Designing a minibinder against a Streptomyces barstar-domain protein

The target is a barstar (barnase inhibitor) domain-containing protein from Streptomyces, and its sequence may cover just one domain: MRSRQDFWEDFKKYPGIFVARVNFESVTGFLSGYDVATAGDLLNGFQEWLATELGFGRNLNWVALVLNFAFPEGRPTEPWSPEDDQHAVDQLLKLLDEYFGSLAGGPKTDGEPQPAPQSSRTGPPRS

The starting design is a 63-residue minibinder: DEREELKRVLDAAYPAAKKAFEEVKDDILANSKGDPTESDYNKLYYYYGTYQGVAAARRLVNR

Backbone model:
Amino acid sequence: MRSRQDFWEDFKKYPGIFVARVNFESVTGFLSGYDVATAGDLLNGFQEWLATELGFGRNLNWVALVLNFAFPEGRPTEPWSPEDDQHAVDQLLKLLDEYFGSLAGGPKTDGEPQPAPQSSRTGPPRS
Amino acid sequence: DEREELKRVLDAAYPAAKKAFEEVKDDILANSKGDPTESDYNKLYYYYGTYQGVAAARRLVNR
């Protein structure tokens, strides 16, 4: 438990220490592997929280939900520019930090304004 | 023992994640004929990242 918060503080500050390249696929893979290896402790509740914050997409995985936050008008055409990739990573890290902060401060999903745009029909992670 | 159960889980997850990455790599090499697509590279980044994430969690337990 204590090591999760220590991990998160290090990861958000210096992700390049943990992954070979700081890009969306490497970071999402890393977090998925870490979560599995901690028996779901890292990301428990994150998908549900994201869907609540977005206002739709309860049938989407957390990666697809993050991409809806990052690209509300639709995903960029592959291959992504380095700028679009960095934006997706930044959005992911921001959302995770907000989620972990909400756990420490208690529930906060009620009454929070929701983002307006959506492009959820592209659902799965980029392939 | 909770610590012992976590180590058992990690000891299984680490070689499984490595194997999954190696299988994806081999599939891509076999199917791409030396010319992987952008989708192929994104898949490799994802699976290699997964392997690194398991490794990082394992190091914390062994610390």
């Amino acid at each position: 438990m204590r090591s999760r918060q220590d991990f998160w503080e290090d990861f958000k500050k210096y992700p390049g220490i943990f992954v070979a390249r700081v890009n969306f696929e490497s970071v999402t893979g890393f977090l998925s592997g870490y979560d599995v290896a901690t028996a779901g402790d890292l990301l428990n509740g994150f998908q549900e929280w994201l869907a609540t914050e977005l206002g739709f997409g309860r049938n989407l995985n957390w990666v697809a939900l993050v991409l809806n936050f990052a690209f509300p008008e639709g995903r960029p055409t592959e291959p992504w520019s380095p700028e679009d990739d960095q934006h997706a990573v930044d959005q992911l890290l921001k959302l995770l930090d907000e989620y972990f902060g909400s756990l420490a401060g208690g529930p906060k999903t009620d009454g929070e304004p929701q983002p307006a745009p959506q492009s959820s029909r592209t659902g799965p992670p980029r392939s | 023992d909770e610590r012992e159960e976590l180590k058992r889980v990690l000891d299984a997850a680490y070689p499984a994640a490595k194997k999954a990455f190696e299988e994806v790599k081999d599939d891509i090499l076999a199917n791409s004929k030396g010319d992987p697509t952008e989708s192929d590279y994104n898949k490799l980044y994802y699976y290699y990242g997964t392997y690194q994430g398991v490794a990082a969690a394992r190091r914390l337990v062994n610390r």

The site centres on a helical stretch of the target that includes Glu25, Thr28, Gly29, Phe30, Gly33, Tyr34 and Ala37, with Ala20 and Arg21 on a neighbouring loop. The binder lays its second helix along this surface, while its first helix touches the target's Ala37. All structures and binding effects described here come from computation, and none is an experimental finding.

Variant 1. Glutamate in place of the binder's Leu60, on the second helix, gives a predicted gain. The leucine only grazes the target's Ser3 and Tyr34, whereas the glutamate rests against the target's Arg2 and forms a salt bridge with it. The likely benefit is that an underused hydrophobic side chain gives way to one that complements a nearby positive charge. Glu60 is carried forward.

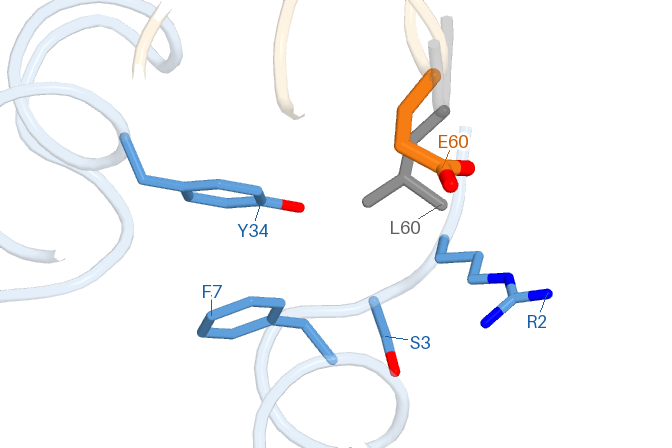
Glutamate (orange) in place of the binder's Leu60 (gray), with the target's Arg2, Ser3, Phe7 and Tyr34 in blue. In every panel, a dashed line is a polar contact in that particular model; the discussion ignores those that don't recur across predictions.

Variant 2. With phenylalanine in place of Gln52, on the second helix, the design is predicted to bind far worse than the best design so far. The glutamine lies against the target's Phe30, but the variant has no reliable docked position. Pairing two aromatic rings sounds attractive, yet a rigid ring may not fit where a slender, flexible glutamine does. Gln52 stays.

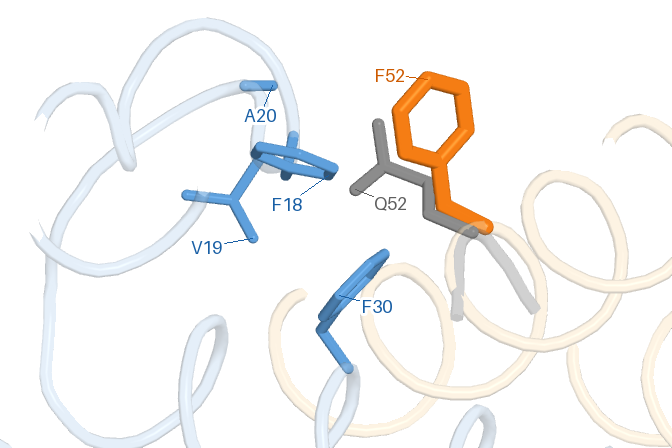
Phenylalanine in place of Gln52, near the target's Phe18, Val19, Ala20 and Phe30.

Variant 3. Three mutations arrive together on the second helix: glutamate in place of Lys43, valine in place of Thr50 and isoleucine in place of Ala57. The result is a large predicted gain. Ala57 touches the target's Tyr34 and Ala37, and the larger isoleucine extends that contact to Met1 and Thr38. Val50 gives up the threonine's side-chain hydrogen bond to the target's Gly29 but keeps the packing and the backbone hydrogen bond. Glu43 loses the lysine's contact with the target's Pro124 and finds no steady replacement. The binder's Glu60 also stops packing against Arg2, though their salt bridge survives. Fuller hydrophobic packing at position 57 is a plausible explanation, but the three effects cannot be separated. All three mutations are kept.

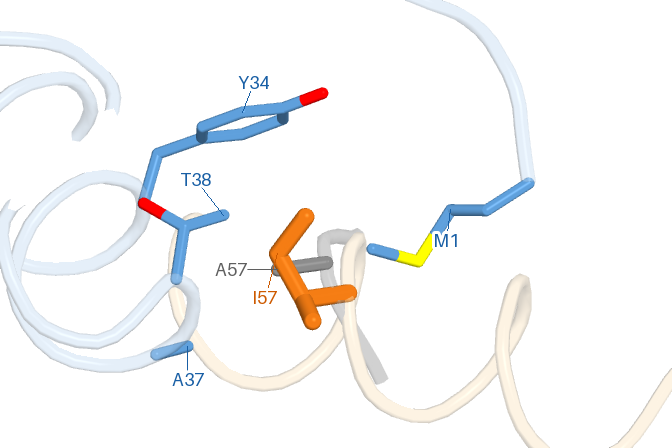
Isoleucine in place of Ala57, with the target's Met1, Tyr34, Ala37 and Thr38.

Variant 4. Tyrosine in place of Leu10, on the first helix, scores about level with the best design so far. Leucine sits against the target's Ala37, while tyrosine only brushes it. The larger ring finds nothing new to hold, and loosening this small contact seems to cost little. Leu10 is retained.

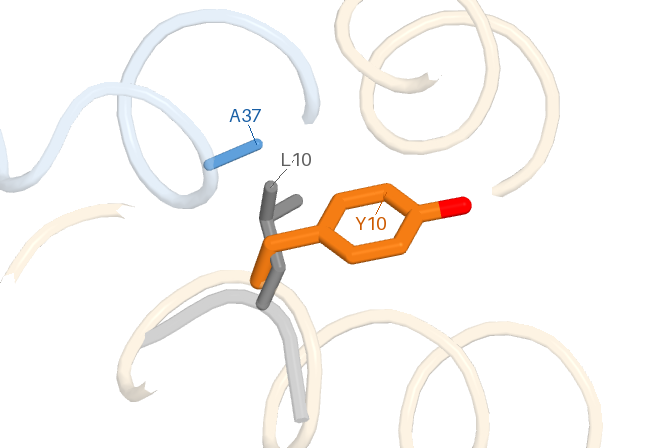
Tyrosine in place of Leu10 beside the target's Ala37, with the old binder overlaid on the new pose.

Variant 5. This variant has lysine in place of Tyr46, isoleucine in place of Gln52 and tryptophan in place of Glu60, and it is expected to be a far weaker binder. Beforehand, Tyr46 covers the target's Glu25, Thr28 and Gly29, Gln52 meets Phe30, and Glu60 touches Met1 and pairs with Arg2. Afterwards, the binder cannot be placed with confidence. With contacts altered along much of the second helix, no single mutation can take the blame, and none is kept.

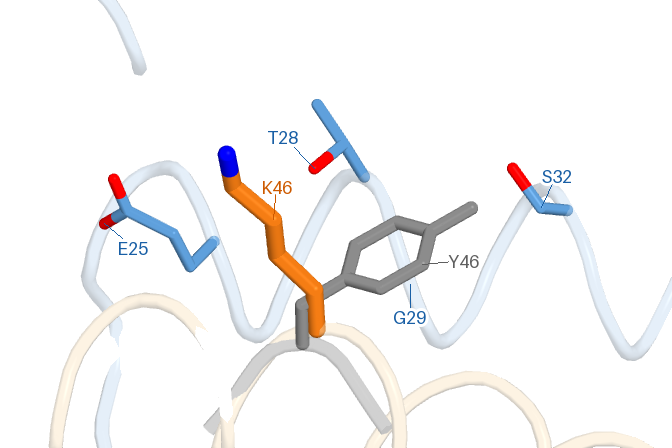
Lysine in place of Tyr46, overlaid on the earlier pose near the target's Glu25, Thr28, Gly29 and Ser32.

Variant 6. Threonine in place of Tyr46, on its own, brings a large predicted loss. The tyrosine spreads over the target's Glu25, Thr28 and Gly29, and without it no dependable complex emerges. Glycine has no side chain, so Gly29 leaves a low spot on the target helix that a broad ring can cover. A short, branched threonine probably cannot span that surface. Tyr46 stays.

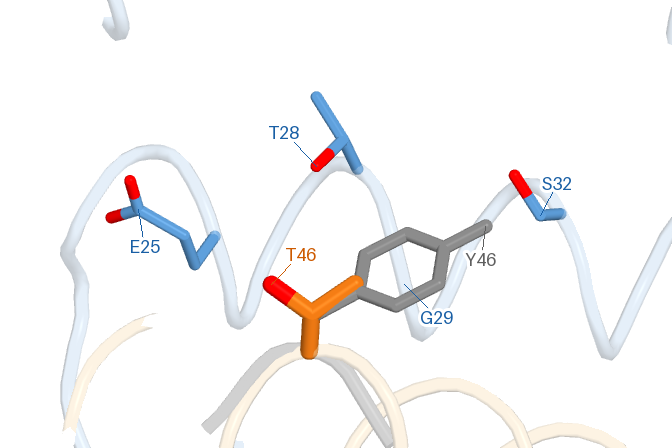
Threonine in place of Tyr46, overlaid on the earlier pose near the target's Glu25, Thr28, Gly29 and Ser32.

Variant 7. Tryptophan in place of Tyr48, on the second helix, leaves predicted binding essentially unchanged. Tyrosine rests on Ala20 in the target's loop, whereas tryptophan hardly reaches it, and the backbone hydrogen bond between the binder's Gly49 and the target's Phe30 disappears. The contacts do not explain why these losses cost so little. The design keeps Tyr48.

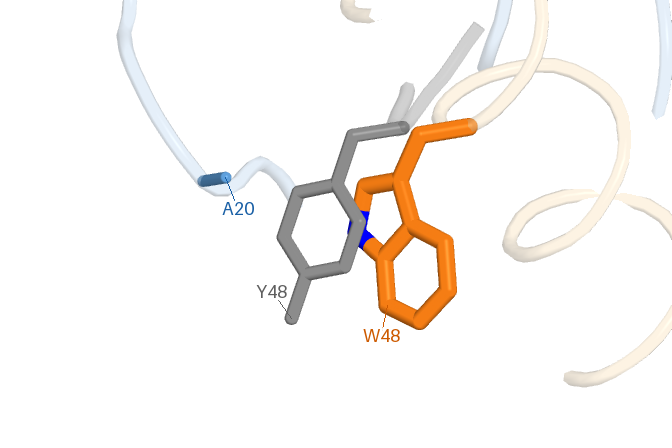
Tryptophan in place of Tyr48, next to the target's Ala20.

Variant 8. Methionine in place of the binder's Glu38, glutamine in place of Tyr45 and arginine in place of Tyr46 together score far below the best design so far. Glu38 normally touches the target's Pro79, Tyr45 both packs against Arg21 and hydrogen-bonds to it, and Tyr46 covers the patch around Gly29. The variant's placement is too uncertain to assign new contacts. Given variant 6, losing Tyr46 could be enough, although the other mutations may contribute. All three are dropped.

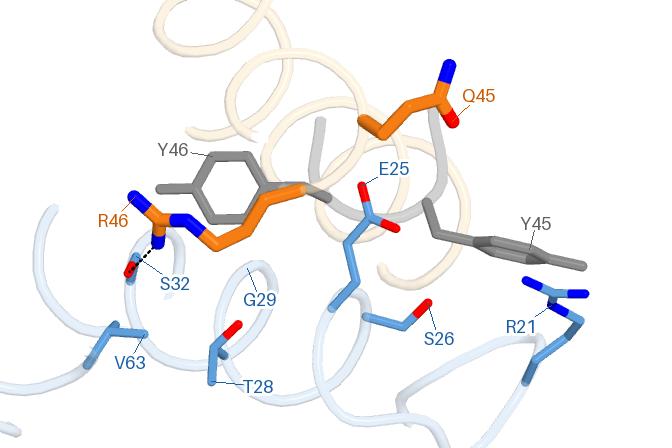
Arginine in place of Tyr46 and glutamine in place of Tyr45, with target residues including Arg21, Glu25, Thr28 and Gly29.

Variant 9. With histidine in place of Ile57, the design is predicted to bind much worse. Isoleucine nestles among the target's Met1, Tyr34, Ala37 and Thr38, while histidine only skims the last two. The whole binder shifts, pulling its Leu6 away from the target's Met1 and Thr38, and its Glu38 away from Pro79. A flat, polar ring seems a poor match for this largely nonpolar corner, and the effect reaches the far end of the interface. Ile57 stays.

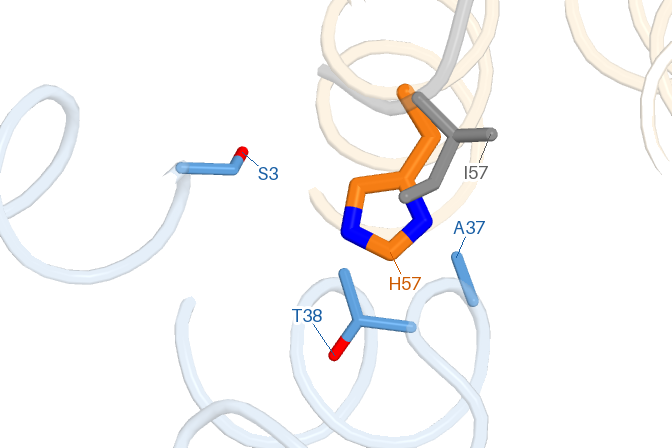
Histidine in place of Ile57 near the target's Ser3, Ala37 and Thr38, with the old binder overlaid on the new pose.

Variant 10. Tryptophan in place of Gly49, tyrosine in place of Val54 and threonine in place of Ile57 produce a large predicted loss. In the best design so far, Gly49 makes a backbone hydrogen bond with the target's Phe30, Val54 lies on Gly33 and Ala37, and Ile57 fills the corner beside Tyr34. The variant has no trustworthy pose. Big rings could push the closely spaced helices apart, and threonine offers less hydrophobic surface than isoleucine, but neither effect is isolated here. The mutations are discarded.

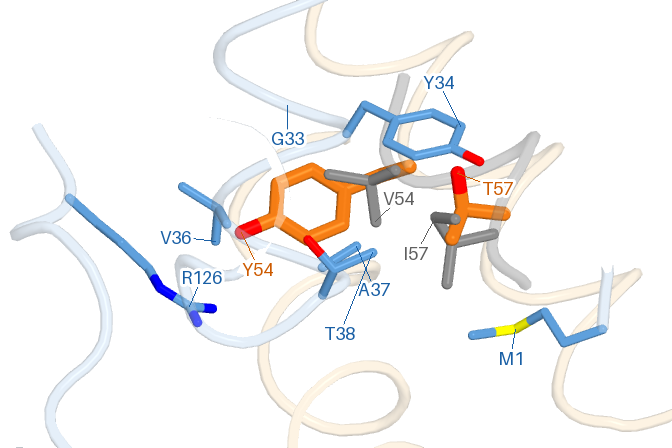
Threonine in place of Ile57 and tyrosine in place of Val54, overlaid on the earlier pose near the target's Gly33, Tyr34, Ala37 and Thr38.

Variant 11. The mutations here are glycine in place of Ala13, proline in place of Val50 and arginine in place of Ile57. The variant is expected to be a much weaker binder. Ala13, on the first helix, only grazes the target's Val36, but Val50 packs and hydrogen-bonds at Gly29, and Ile57 is well surrounded. No convincing arrangement is found after the change. Glycine and proline both tend to destabilize helices, and arginine brings a charge to a mostly nonpolar spot, so any of them could contribute. None is carried forward.

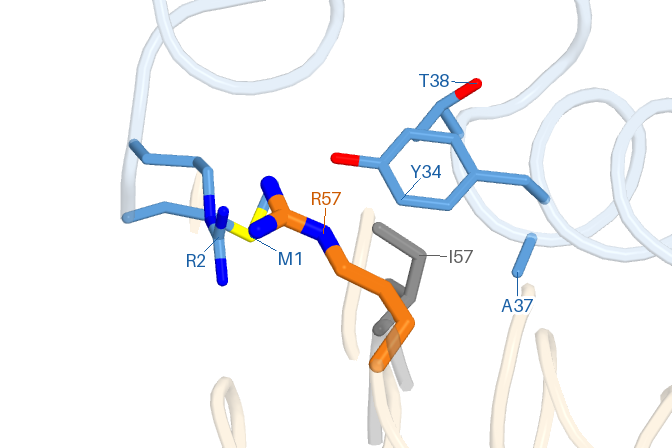
Arginine in place of Ile57, overlaid on the earlier pose near the target's Met1, Arg2, Tyr34, Ala37 and Thr38.

Variant 12. Tyrosine in place of Ala56, on the second helix, scores far above the best design so far. Alanine touches the target's Phe30 and Tyr34. Tyrosine keeps both and also reaches Phe7 and Phe18, joining a cluster of aromatic rings. The alanine apparently leaves room here that a large ring can fill. The salt bridge between the binder's Glu60 and the target's Arg2 is lost, but the new packing seems to more than compensate. Tyr56 is carried forward.

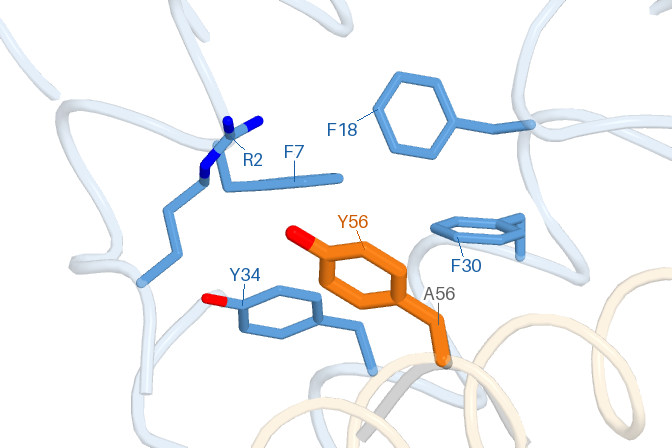
Tyrosine in place of Ala56, with the target's Arg2, Phe7, Phe18, Phe30 and Tyr34.

Variant 13. With valine in place of Tyr45, glutamine in place of Tyr46 and glutamate in place of Gly53, the design is predicted to bind far worse. Tyr45 leans on the target's Arg21, and Tyr46 by now touches Pro125 as well as Glu25, Thr28 and Gly29. Gly53 lightly contacts the target's Phe30, Gly33 and Tyr34. The variant cannot be docked reliably. It removes two rings and puts a charged side chain where there is probably little room, so the cause is ambiguous. All three mutations are set aside.

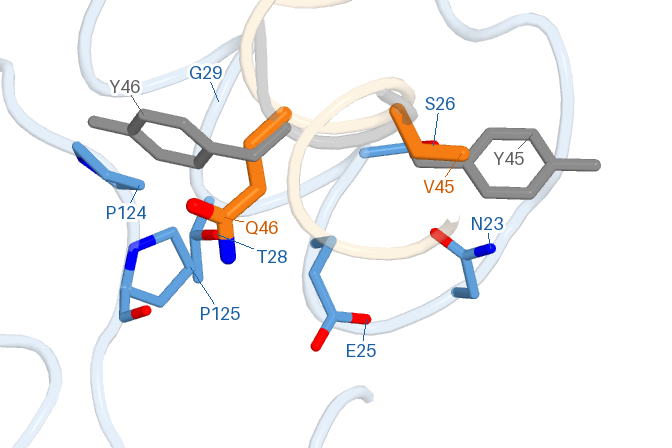
Glutamine in place of Tyr46 and valine in place of Tyr45, overlaid on the earlier pose near the target's Asn23, Glu25, Thr28, Gly29 and Pro125.

Variant 14. Arginine in place of the binder's Ala30, on the first helix, makes no real difference to predicted binding. Neither side chain has a lasting contact with the target, so the added length and charge presumably have nothing to act on. Ala30 is retained.

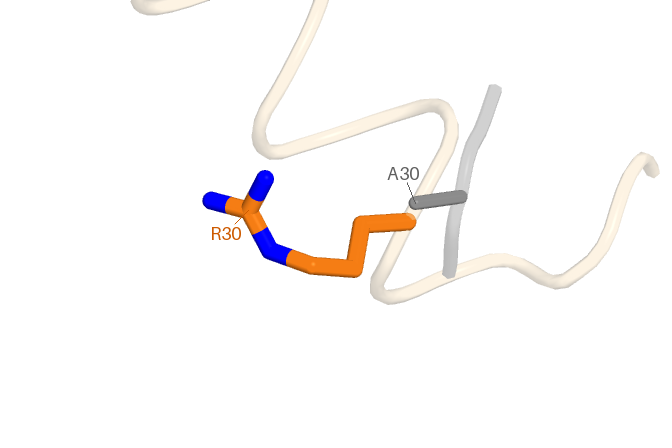
Arginine in place of the binder's Ala30, with no target residue close enough to be drawn.

Variant 15. Proline in place of Gly53 gives a large predicted loss. The glycine sits midway along the binding face, just touching the target's Phe30, Gly33 and Tyr34, and with proline the binding mode becomes uncertain. Proline lacks the backbone hydrogen that a helix needs, and its ring takes up space, so it could either kink the helix or crowd the target. Gly53 stays.

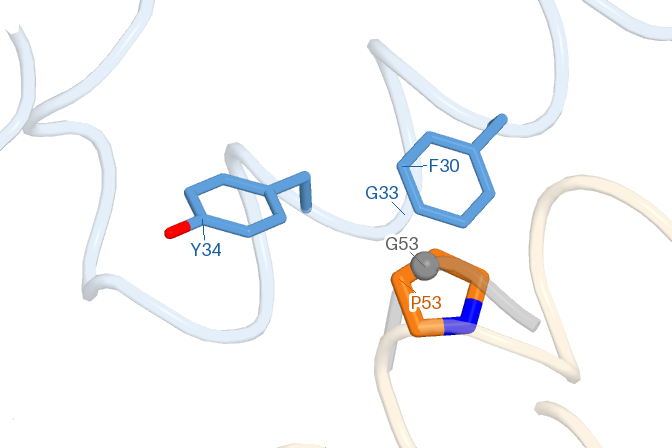
Proline in place of Gly53, facing the target's Phe30, Gly33 and Tyr34.

Variant 16. Leucine in place of Tyr46, serine in place of Val50 and phenylalanine in place of Gly53 together score far below the best design so far. The original three residues cover the target helix from Glu25 to Tyr34, and their replacements yield no credible pose. Reduced packing around the target's Gly29 and crowding near Gly33 are both plausible. The result fits the earlier losses at positions 46 and 53 without singling out either, and the mutations are dropped.

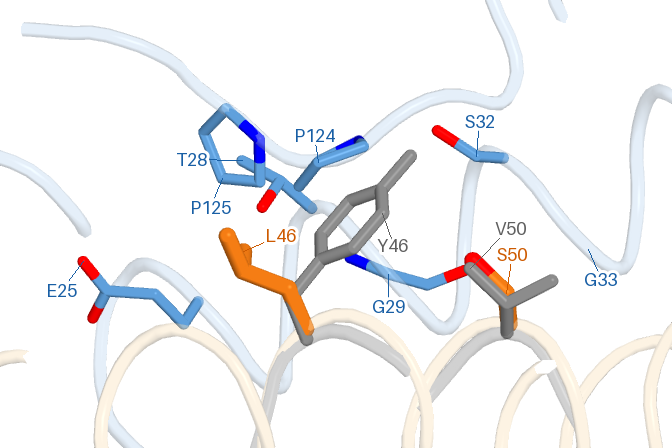
Leucine in place of Tyr46 and serine in place of Val50, overlaid on the earlier pose near the target's Glu25, Thr28, Gly29 and Gly33.

Variant 17. With valine in place of Tyr56, the design is expected to be a weaker binder. Valine holds on to the target's Phe30 and Tyr34 but, like the original alanine, falls short of Phe7 and Phe18. The binder's Glu60 regains its salt bridge with the target's Arg2, which does not make up the difference. This suggests that position 56 needs reach as well as hydrophobicity. Tyr56 stays.

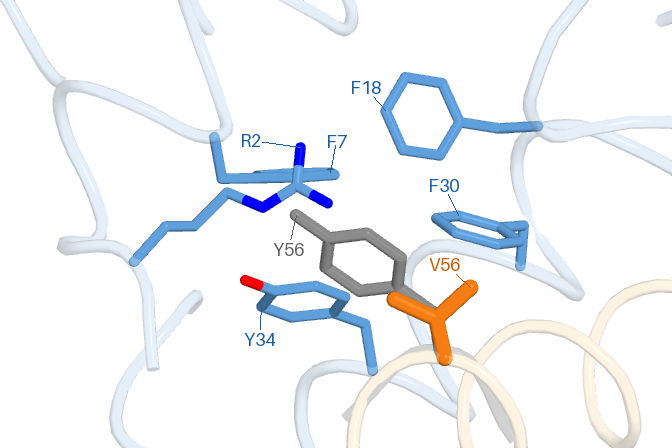
Valine in place of Tyr56, with the target's Arg2, Phe7, Phe18, Phe30 and Tyr34.

The best design overall is variant 12: DEREELKRVLDAAYPAAKKAFEEVKDDILANSKGDPTESDYNELYYYYGVYQGVAYIRREVNR

It differs from the start by Glu43, Val50, Tyr56, Ile57 and Glu60. It is predicted to bind far better, and its interface is modelled with confidence.

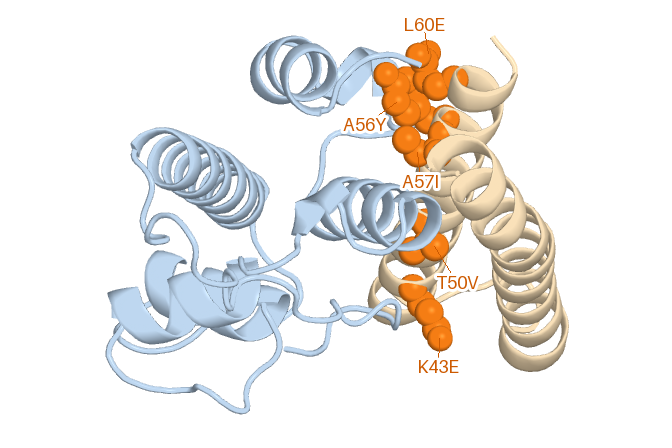
The whole final complex, with the target in pale blue, the binder in pale orange and the side chains that differ from the start as orange spheres.

Against this target, the predictions favor a closely seated helix with large side chains at particular spots. Binder position 56 does best with tyrosine, which reaches the target's Phe7, Phe18, Phe30 and Tyr34. Position 57 suits a branched hydrophobic residue such as isoleucine against the target's Tyr34, Ala37 and Thr38. Position 46 favors tyrosine over the target's Glu25, Thr28 and Gly29, since every variant that replaces it scores far lower. Glutamine suits position 52 better than phenylalanine. Glutamate is favored over leucine at position 60, where it finally touches the target's Met1 and Arg2 and hydrogen-bonds to the Arg2 backbone, although its salt bridge appears dispensable.

Between these anchors, the predictions favor keeping the binder's Gly49, Val50, Gly53 and Val54 compact, though the evidence comes mostly from combined mutations. They argue against proline in the binding helix, bulk where the helices meet closely, and polar or charged residues at position 57. Larger side chains at binder positions 10, 30 and 48 bring no predicted benefit, so extra size appears to pay only where the target offers both room and a matching surface.